# Reading a Nanobody Interface: Substitutions Against a YCII-Related Domain Protein

Target, the YCII-related domain-containing protein from Nakamurella, numbered from the first residue shown: MPVFAVLYDYAKESDAGRDQHRPAHREFLGSLTGPVTALATGPWGDEPAGALIIVEGPSAGEVAAKLDDDPFQVQQLISARRIREWTQVKGPWA

Starting nanobody, numbered sequentially in the same way: QVQLQESGGGLVQAGGSLRLSCKASGIIVESAYMTWYRQAPGKERELVALIMRSGIIFTVDSVKGRFTISRDNVQNTVYLEMNNLKPEDTAVYYCNANRTADGSRYWGQGTQVTVSS

Every structure below, and every gain or loss in binding, comes from computation and not from an experiment.

## S31->D, N98->G and R105->L

The starting nanobody is the first template. One mutant carries three substitutions. S31->D is in CDR1, where S31 has no steady contact with the target. The other two are in CDR3: N98 hydrogen-bonds to the backbone of the target's V74 and rests against that residue, while R105 hydrogen-bonds to the target's Q75. What happens when all three change together?

Result: The mutant ranks higher by the model and becomes the new template. D31 still touches nothing steadily, and G98 only grazes V74. L105 now lies against the target's Q75 and Q76. Elsewhere, the binder's Y33 gains a hydrogen bond to H21 and contact with Q75, and Y37 gains a hydrogen bond to Q75. These new contacts may outweigh the lost ones, but the three substitutions are not separated, so none can claim the gain.

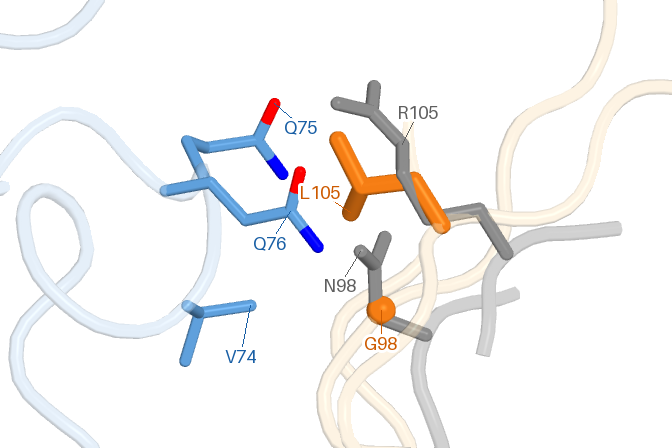
Close-up of N98->G and R105->L beside the target's V74, Q75 and Q76, with the old side chains gray, the new ones orange and the target's residues blue. Only one of the repeated predictions is pictured each time, with dashes for its possible hydrogen bonds; the text counts only contacts that most of the models share.

## E30->S

E30 is in CDR1 and makes no steady contact with the target. S30 would replace an acidic side chain with a small, neutral one. Does the prediction move?

Result: Hardly at all. The mutant is about as likely to bind as before, by the model, and the template stays as it was. S30 also lacks a steady contact. The binder's R99 does come to rest against the target's D68, but this brings no clear benefit. A position that sits away from the target probably has little influence.

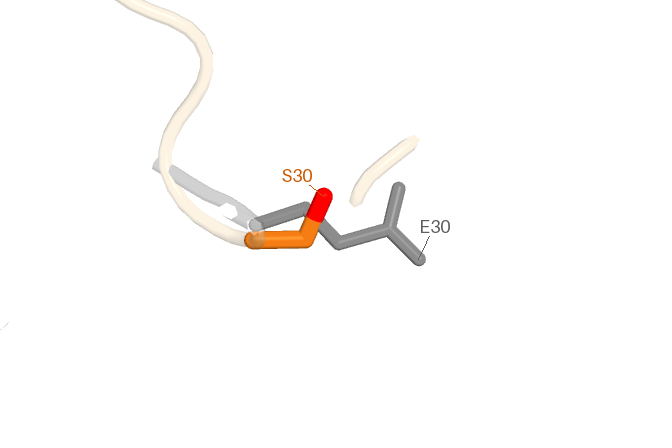
Close-up of E30->S, with no target residue close enough to be drawn.

## Y33->E

In the template, Y33 of CDR1 hydrogen-bonds to the target's H21 and lies against P71, V74 and Q75. How does an acidic side chain fare in its place?

Result: The mutant is predicted to diminish binding severely, and Y33 is kept. The model finds no trustworthy placement for the complex, so there are no new contacts to read. A likely reason is that glutamate's negative charge suits the nonpolar P71 and V74 poorly.

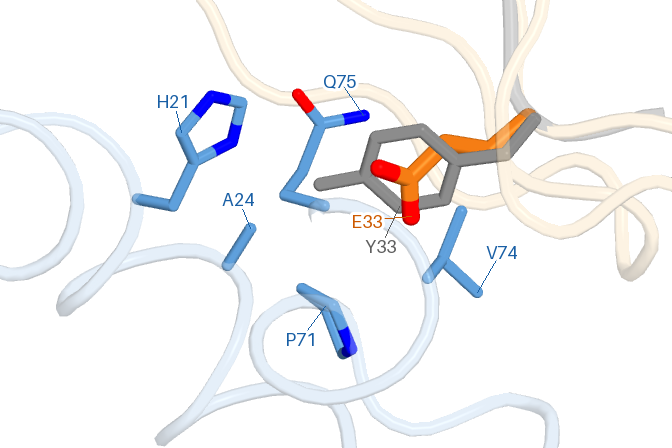
Close-up of Y33->E, laid onto the template's pose, with the target's H21, A24, P71, V74 and Q75.

## F58->R and N96->F

This mutant changes two loops. F58, in CDR2, sits against the target's P23. N96, in CDR3, comes only lightly near Q75. What follows from putting a charge at the first position and an aromatic ring at the second?

Result: The modelled interface deteriorates sharply, to the point where the complex has no dependable placement. The template is unchanged. Arginine's charge is probably a poor partner for nonpolar P23, though the pair cannot show how much of the loss belongs to N96->F.

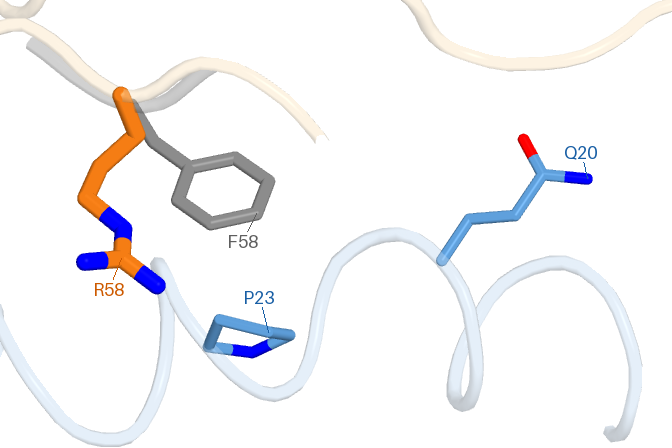
Close-up of F58->R, laid onto the template's pose, with the target's Q20 and P23.

## A32->Y and G103->K

A32, in CDR1, has no steady contact with the target. G103, in CDR3, uses its backbone to hydrogen-bond to the target's Q76. Can larger side chains at these two positions change the prediction?

Result: Yes, the pair is expected to enhance affinity, and both substitutions enter the template. Y32 still has no steady contact, and K103 keeps the same backbone hydrogen bond to Q76. The visible gain is at the binder's T100, which now hydrogen-bonds to the backbone of the target's D68 and rests against Q73. Why these substitutions would bring that about is not evident from the contacts, and their effects are not separated.

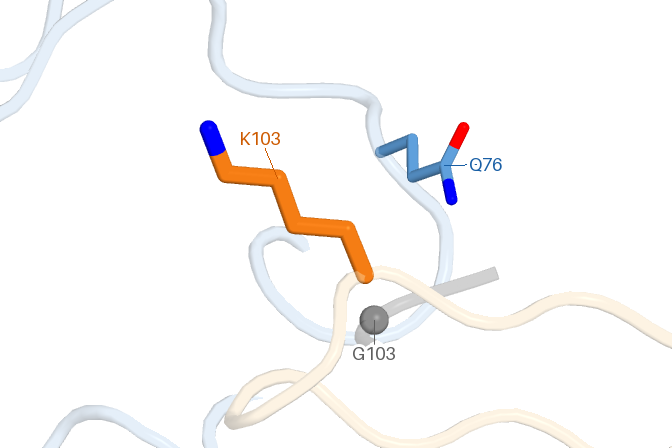
Close-up of G103->K beside the target's Q76.

## M52->R and T100->A

M52, in CDR2, lies against the target's A24 and F28. T100, in CDR3, hydrogen-bonds to the backbone of D68 and V74 and also sits against D68 and Q73. What does the model make of a charged residue at 52 and a plain methyl group at 100?

Result: The mutant ranks far lower, with no reliable placement on the target, and is set aside. Alanine has no hydroxyl, so it cannot make T100's side-chain hydrogen bonds. That may contribute, but arginine at 52 changes at the same time and the blame cannot be divided.

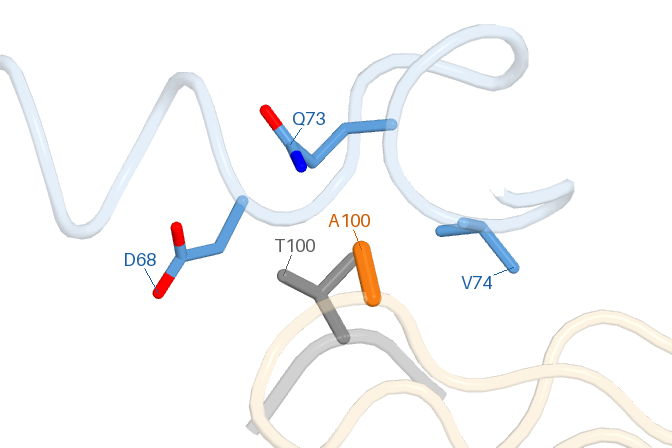
Close-up of T100->A, laid onto the template's pose, with the target's D68, Q73 and V74.

## R53->Q

R53, in CDR2, forms a salt bridge with the target's D69 and rests against it. Glutamine is polar but uncharged. Is the charge needed?

Result: Apparently not, since predicted binding stays level. The template keeps R53. Q53 forms a hydrogen bond to D69 in place of the salt bridge, and that polar contact may be enough to compensate.

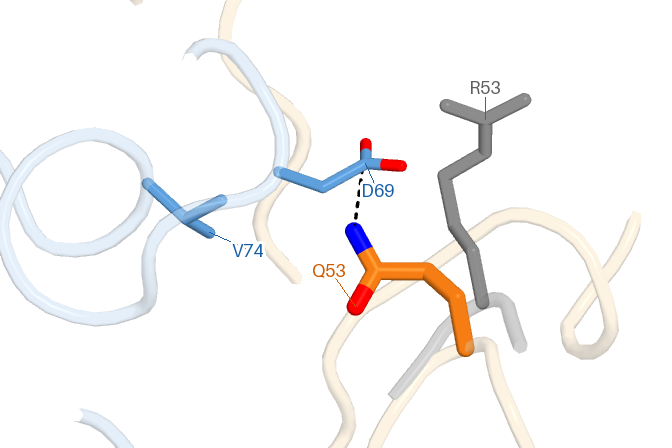
Close-up of R53->Q beside the target's D69 and V74.

## T35->R, S104->L and L105->V

T35, in CDR1, grazes the target's H21 and Q75. In CDR3, S104 grazes V74 and Q76, while L105 lies firmly against Q75 and Q76. Would a large charged residue, a larger nonpolar one and a slightly smaller nonpolar one suit these places?

Result: By the model, this mutant is much less likely to bind, and the template stands. No confident arrangement emerges from which to read contacts. Arginine is much bulkier than threonine and may not fit where T35 sits, but the three substitutions arrive together, so this remains a guess.

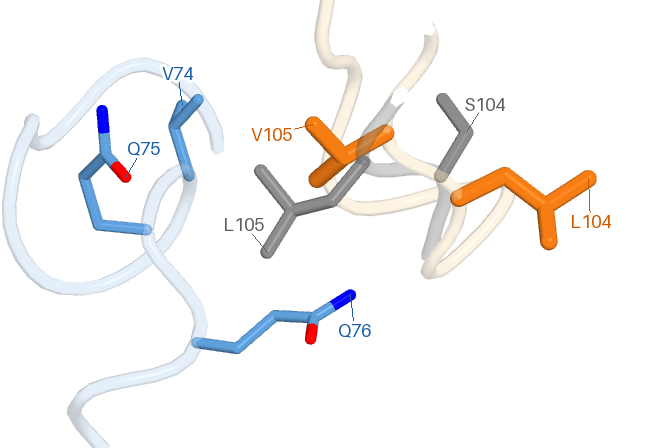
Close-up of S104->L and L105->V beside the target's V74, Q75 and Q76.

## Y33->R and L50->T

Y33 again hydrogen-bonds to the target's H21, and it now lies against H21, P71, V74 and Q75. L50, in CDR2, sits against A24. Here a basic residue replaces the tyrosine and a small polar one replaces the leucine. Does the interface hold?

Result: It does not; a large drop in affinity is expected, and the model cannot place the complex with confidence. Neither substitution is kept. As with glutamate at 33, a charge beside P71 and V74 is a plausible problem, though L50->T may share in the loss.

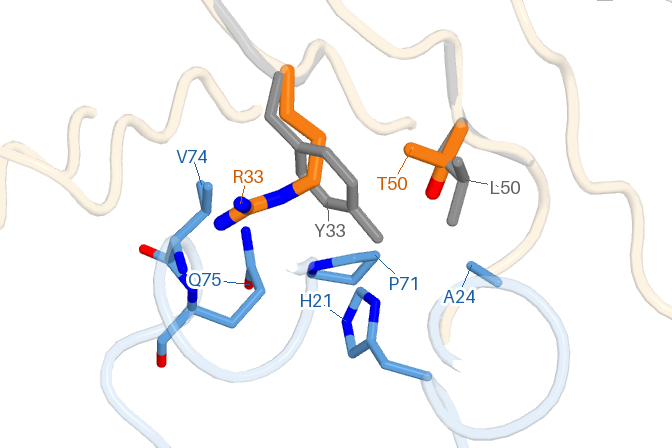
Close-up of Y33->R and L50->T, laid onto the template's pose, with the target's H21, A24, P71, V74 and Q75.

## Y33->L

The same tyrosine, with its hydrogen bond to H21 and its contacts with H21, P71, V74 and Q75, is now exchanged for a smaller, wholly nonpolar side chain. Is that a loss or a gain?

Result: The substitution is predicted to boost binding, and L33 joins the template. It gives up the hydrogen bond but stays against P71 and V74. Around it, the binder's Y37 now rests against H21 and L50 against P71, while M52 loses A24. Leucine probably suits this nonpolar patch well enough to repay the lost polar contact.

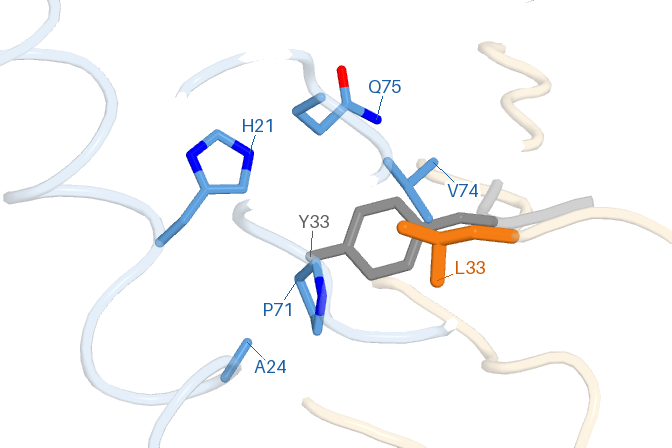
Close-up of Y33->L beside the target's H21, A24, P71, V74 and Q75.

## G98->V

G98, in CDR3, only grazes the target's V74. Valine offers a nonpolar side chain that could cover more of it. Does the extra contact help?

Result: The modelled interface deteriorates greatly, and G98 remains. V98 does rest against V74, and R53, I56 and T100 pick up contacts with D69, S31 and the V74 backbone. However, Y37 loses H21 and its hydrogen bond to Q75, and R45 loses its backbone hydrogen bond to Q20. Valine's added bulk may disturb that neighboring network.

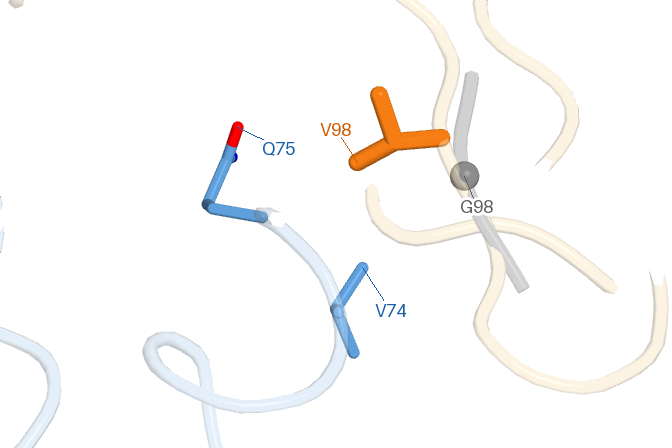
Close-up of G98->V beside the target's V74 and Q75.

## G98->Y, S104->D and L105->Y

All three positions are in CDR3. G98 lightly touches the target's V74, S104 has no steady contact, and L105 lies against Q75 and Q76. How does the model judge two aromatic rings and an acid here?

Result: It ranks the mutant far lower and finds no convincing placement, so the template carries on. Tyrosine at 98 is bulkier still than valine, which may be part of the trouble, but the trio does not isolate it.

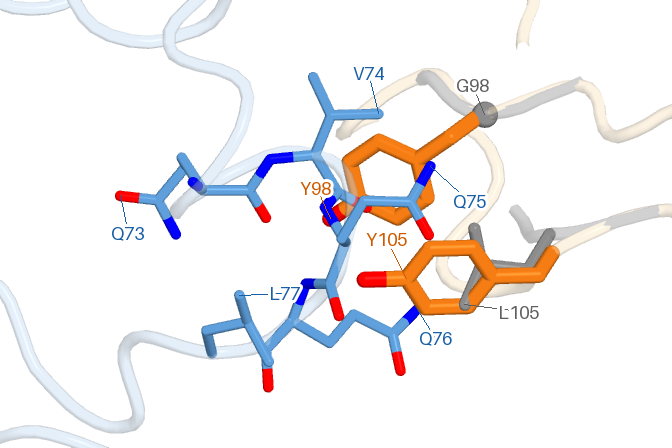
Close-up of G98->Y and L105->Y, laid onto the template's pose, with the target's Q73, V74, Q75, Q76 and L77.

## R53->K

R53 forms a salt bridge with the target's D69. Lysine has the same positive charge on a different side chain. Does the exchange matter?

Result: No real change is predicted, and R53 stays in the template. K53 also forms a salt bridge with D69, so the preserved charge pairing probably explains the level result.

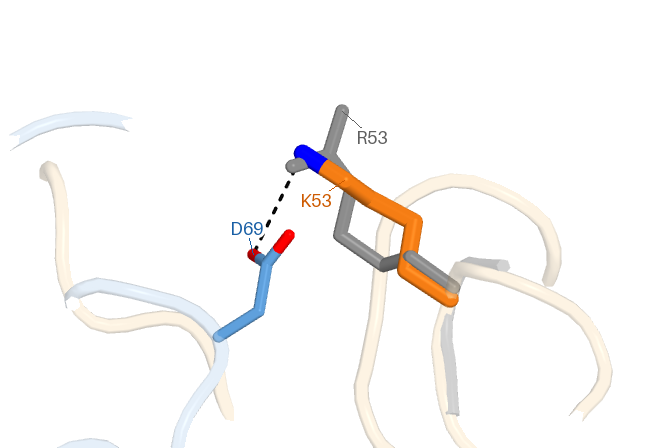
Close-up of R53->K beside the target's D69.

## L33->Q and G98->V

L33 lies against the target's P71 and V74, and G98 grazes V74. This mutant puts a polar side chain at 33 and a bulkier one at 98. What is the combined effect?

Result: Affinity is expected to fall steeply, and the template is retained. Q33 keeps V74 but loses P71, while V98 rests against V74. Y37 again loses H21 and Q75, and R45 loses Q20. The same losses accompany G98->V alone, so valine's bulk is a reasonable suspect; the share due to Q33 is unclear.

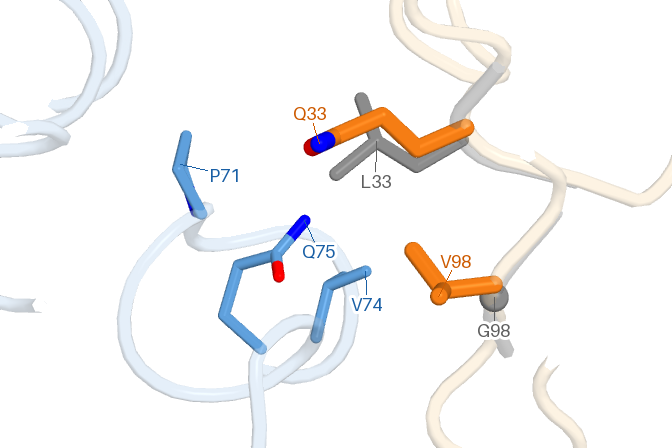
Close-up of L33->Q and G98->V beside the target's P71, V74 and Q75.

## L50->M and R53->F

Both residues are in CDR2. L50 sits against the target's P71, and R53 forms the salt bridge with D69. Can two nonpolar replacements do as well?

Result: The mutant ranks lower, though without a collapse, and is not adopted. M50 touches A24 as well as P71, and F53 rests against D69 and V74. M52 gains A24 and E27 but loses P71. Phenylalanine cannot form a salt bridge with D69, which may explain the drop, but L50->M is not ruled out.

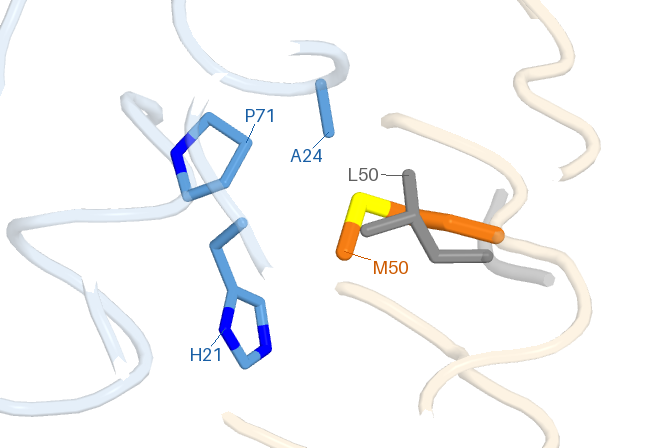
Close-up of L50->M beside the target's H21, A24 and P71.

## L50->F and F58->Y

L50 rests against the target's P71, and F58 against P23 and A24. Phenylalanine enlarges the first side chain, and tyrosine adds a hydroxyl to the second. Does the model accept both?

Result: It predicts much weaker binding, and the template is untouched. F50 reaches A24 as well as P71, and Y58 keeps P23 and A24, while M52 loses P71. That single lost contact hardly accounts for so large a fall, so the cause stays open.

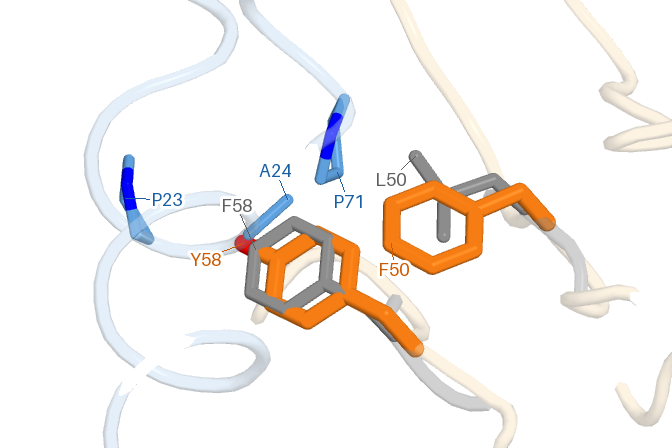
Close-up of L50->F and F58->Y beside the target's P23, A24 and P71.

## L33->I, F58->L and T100->N

L33 lies against the target's P71 and V74, and F58 against P23 and A24. T100 hydrogen-bonds to the backbone of D68 and sits against D68 and Q73. How do three fairly close relatives of these residues perform together?

Result: The mutant is less likely to bind, by the model, and the template survives. I33 and L58 keep their predecessors' contacts. N100 hydrogen-bonds to D68 and Q73 and also touches V74. M52 gains A24 and R53 rests against D69, but Y37 loses H21 and L50 loses P71. Those two losses may matter, though no one substitution can be held responsible.

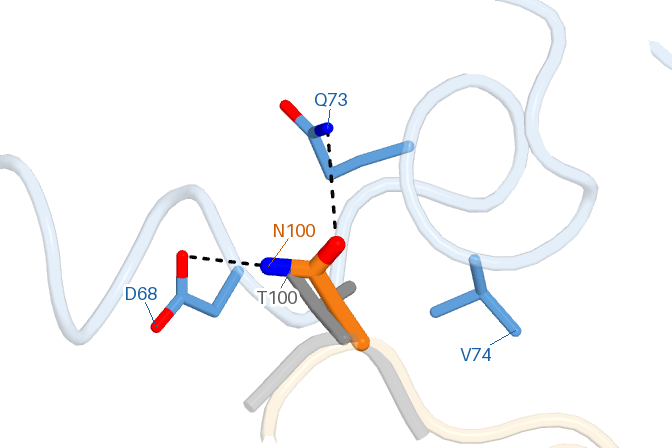
Close-up of T100->N beside the target's D68, Q73 and V74.

## The best design

The best design is the template formed by Y33->L. It carries S31->D, A32->Y, Y33->L, N98->G, G103->K and R105->L, and is predicted to bind far better than the starting nanobody.

Final nanobody: QVQLQESGGGLVQAGGSLRLSCKASGIIVEDYLMTWYRQAPGKERELVALIMRSGIIFTVDSVKGRFTISRDNVQNTVYLEMNNLKPEDTAVYYCNAGRTADKSLYWGQGTQVTVSS

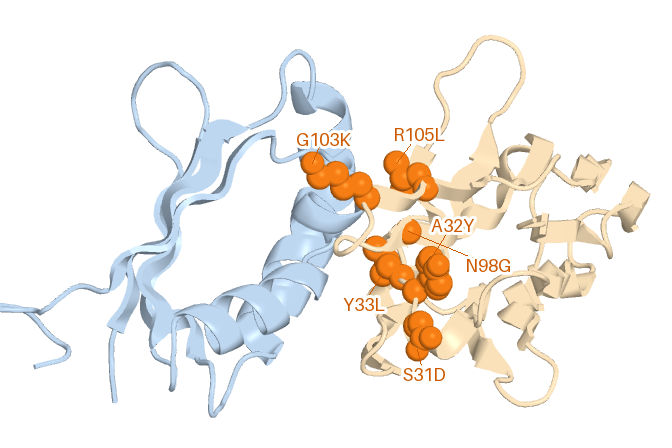
The whole final complex, with the target pale blue, the binder pale orange and the side chains that differ from the start shown as orange spheres.

## What this target wants from a binder

The predictions favor a nonpolar side chain at 33, against the target's P71 and V74. Leucine ranks above tyrosine, glutamate alone does great harm, and arginine and glutamine appear only in losing combinations. Nearby, L50 and M52 supply further nonpolar contact, and F58 covers P23 and A24. Every replacement at these three positions ranks lower, but always alongside another change, so keeping them is the cautious choice.

At 53, facing D69, a polar residue capable of a salt bridge or hydrogen bond is favored: arginine, lysine and glutamine rank level. Phenylalanine is doubtful, having been tried only with L50->M.

In CDR3, glycine is favored at 98, and valine there is costly even alone. T100 serves D68 and Q73, L105 covers Q75 and Q76, and N96 hydrogen-bonds to Q75; the alternatives were tried only in groups. The backbone at 103 holds Q76 with either glycine or lysine, so the value of lysine's side chain is unproven.

Y37, R45 and L47 hold H21, Q20 and Q75 between them and were never changed; preserving their contacts looks prudent. What to avoid, on these predictions, is charge against the P71 and V74 patch and added bulk at 98. More contacts alone are no guarantee of a better rank.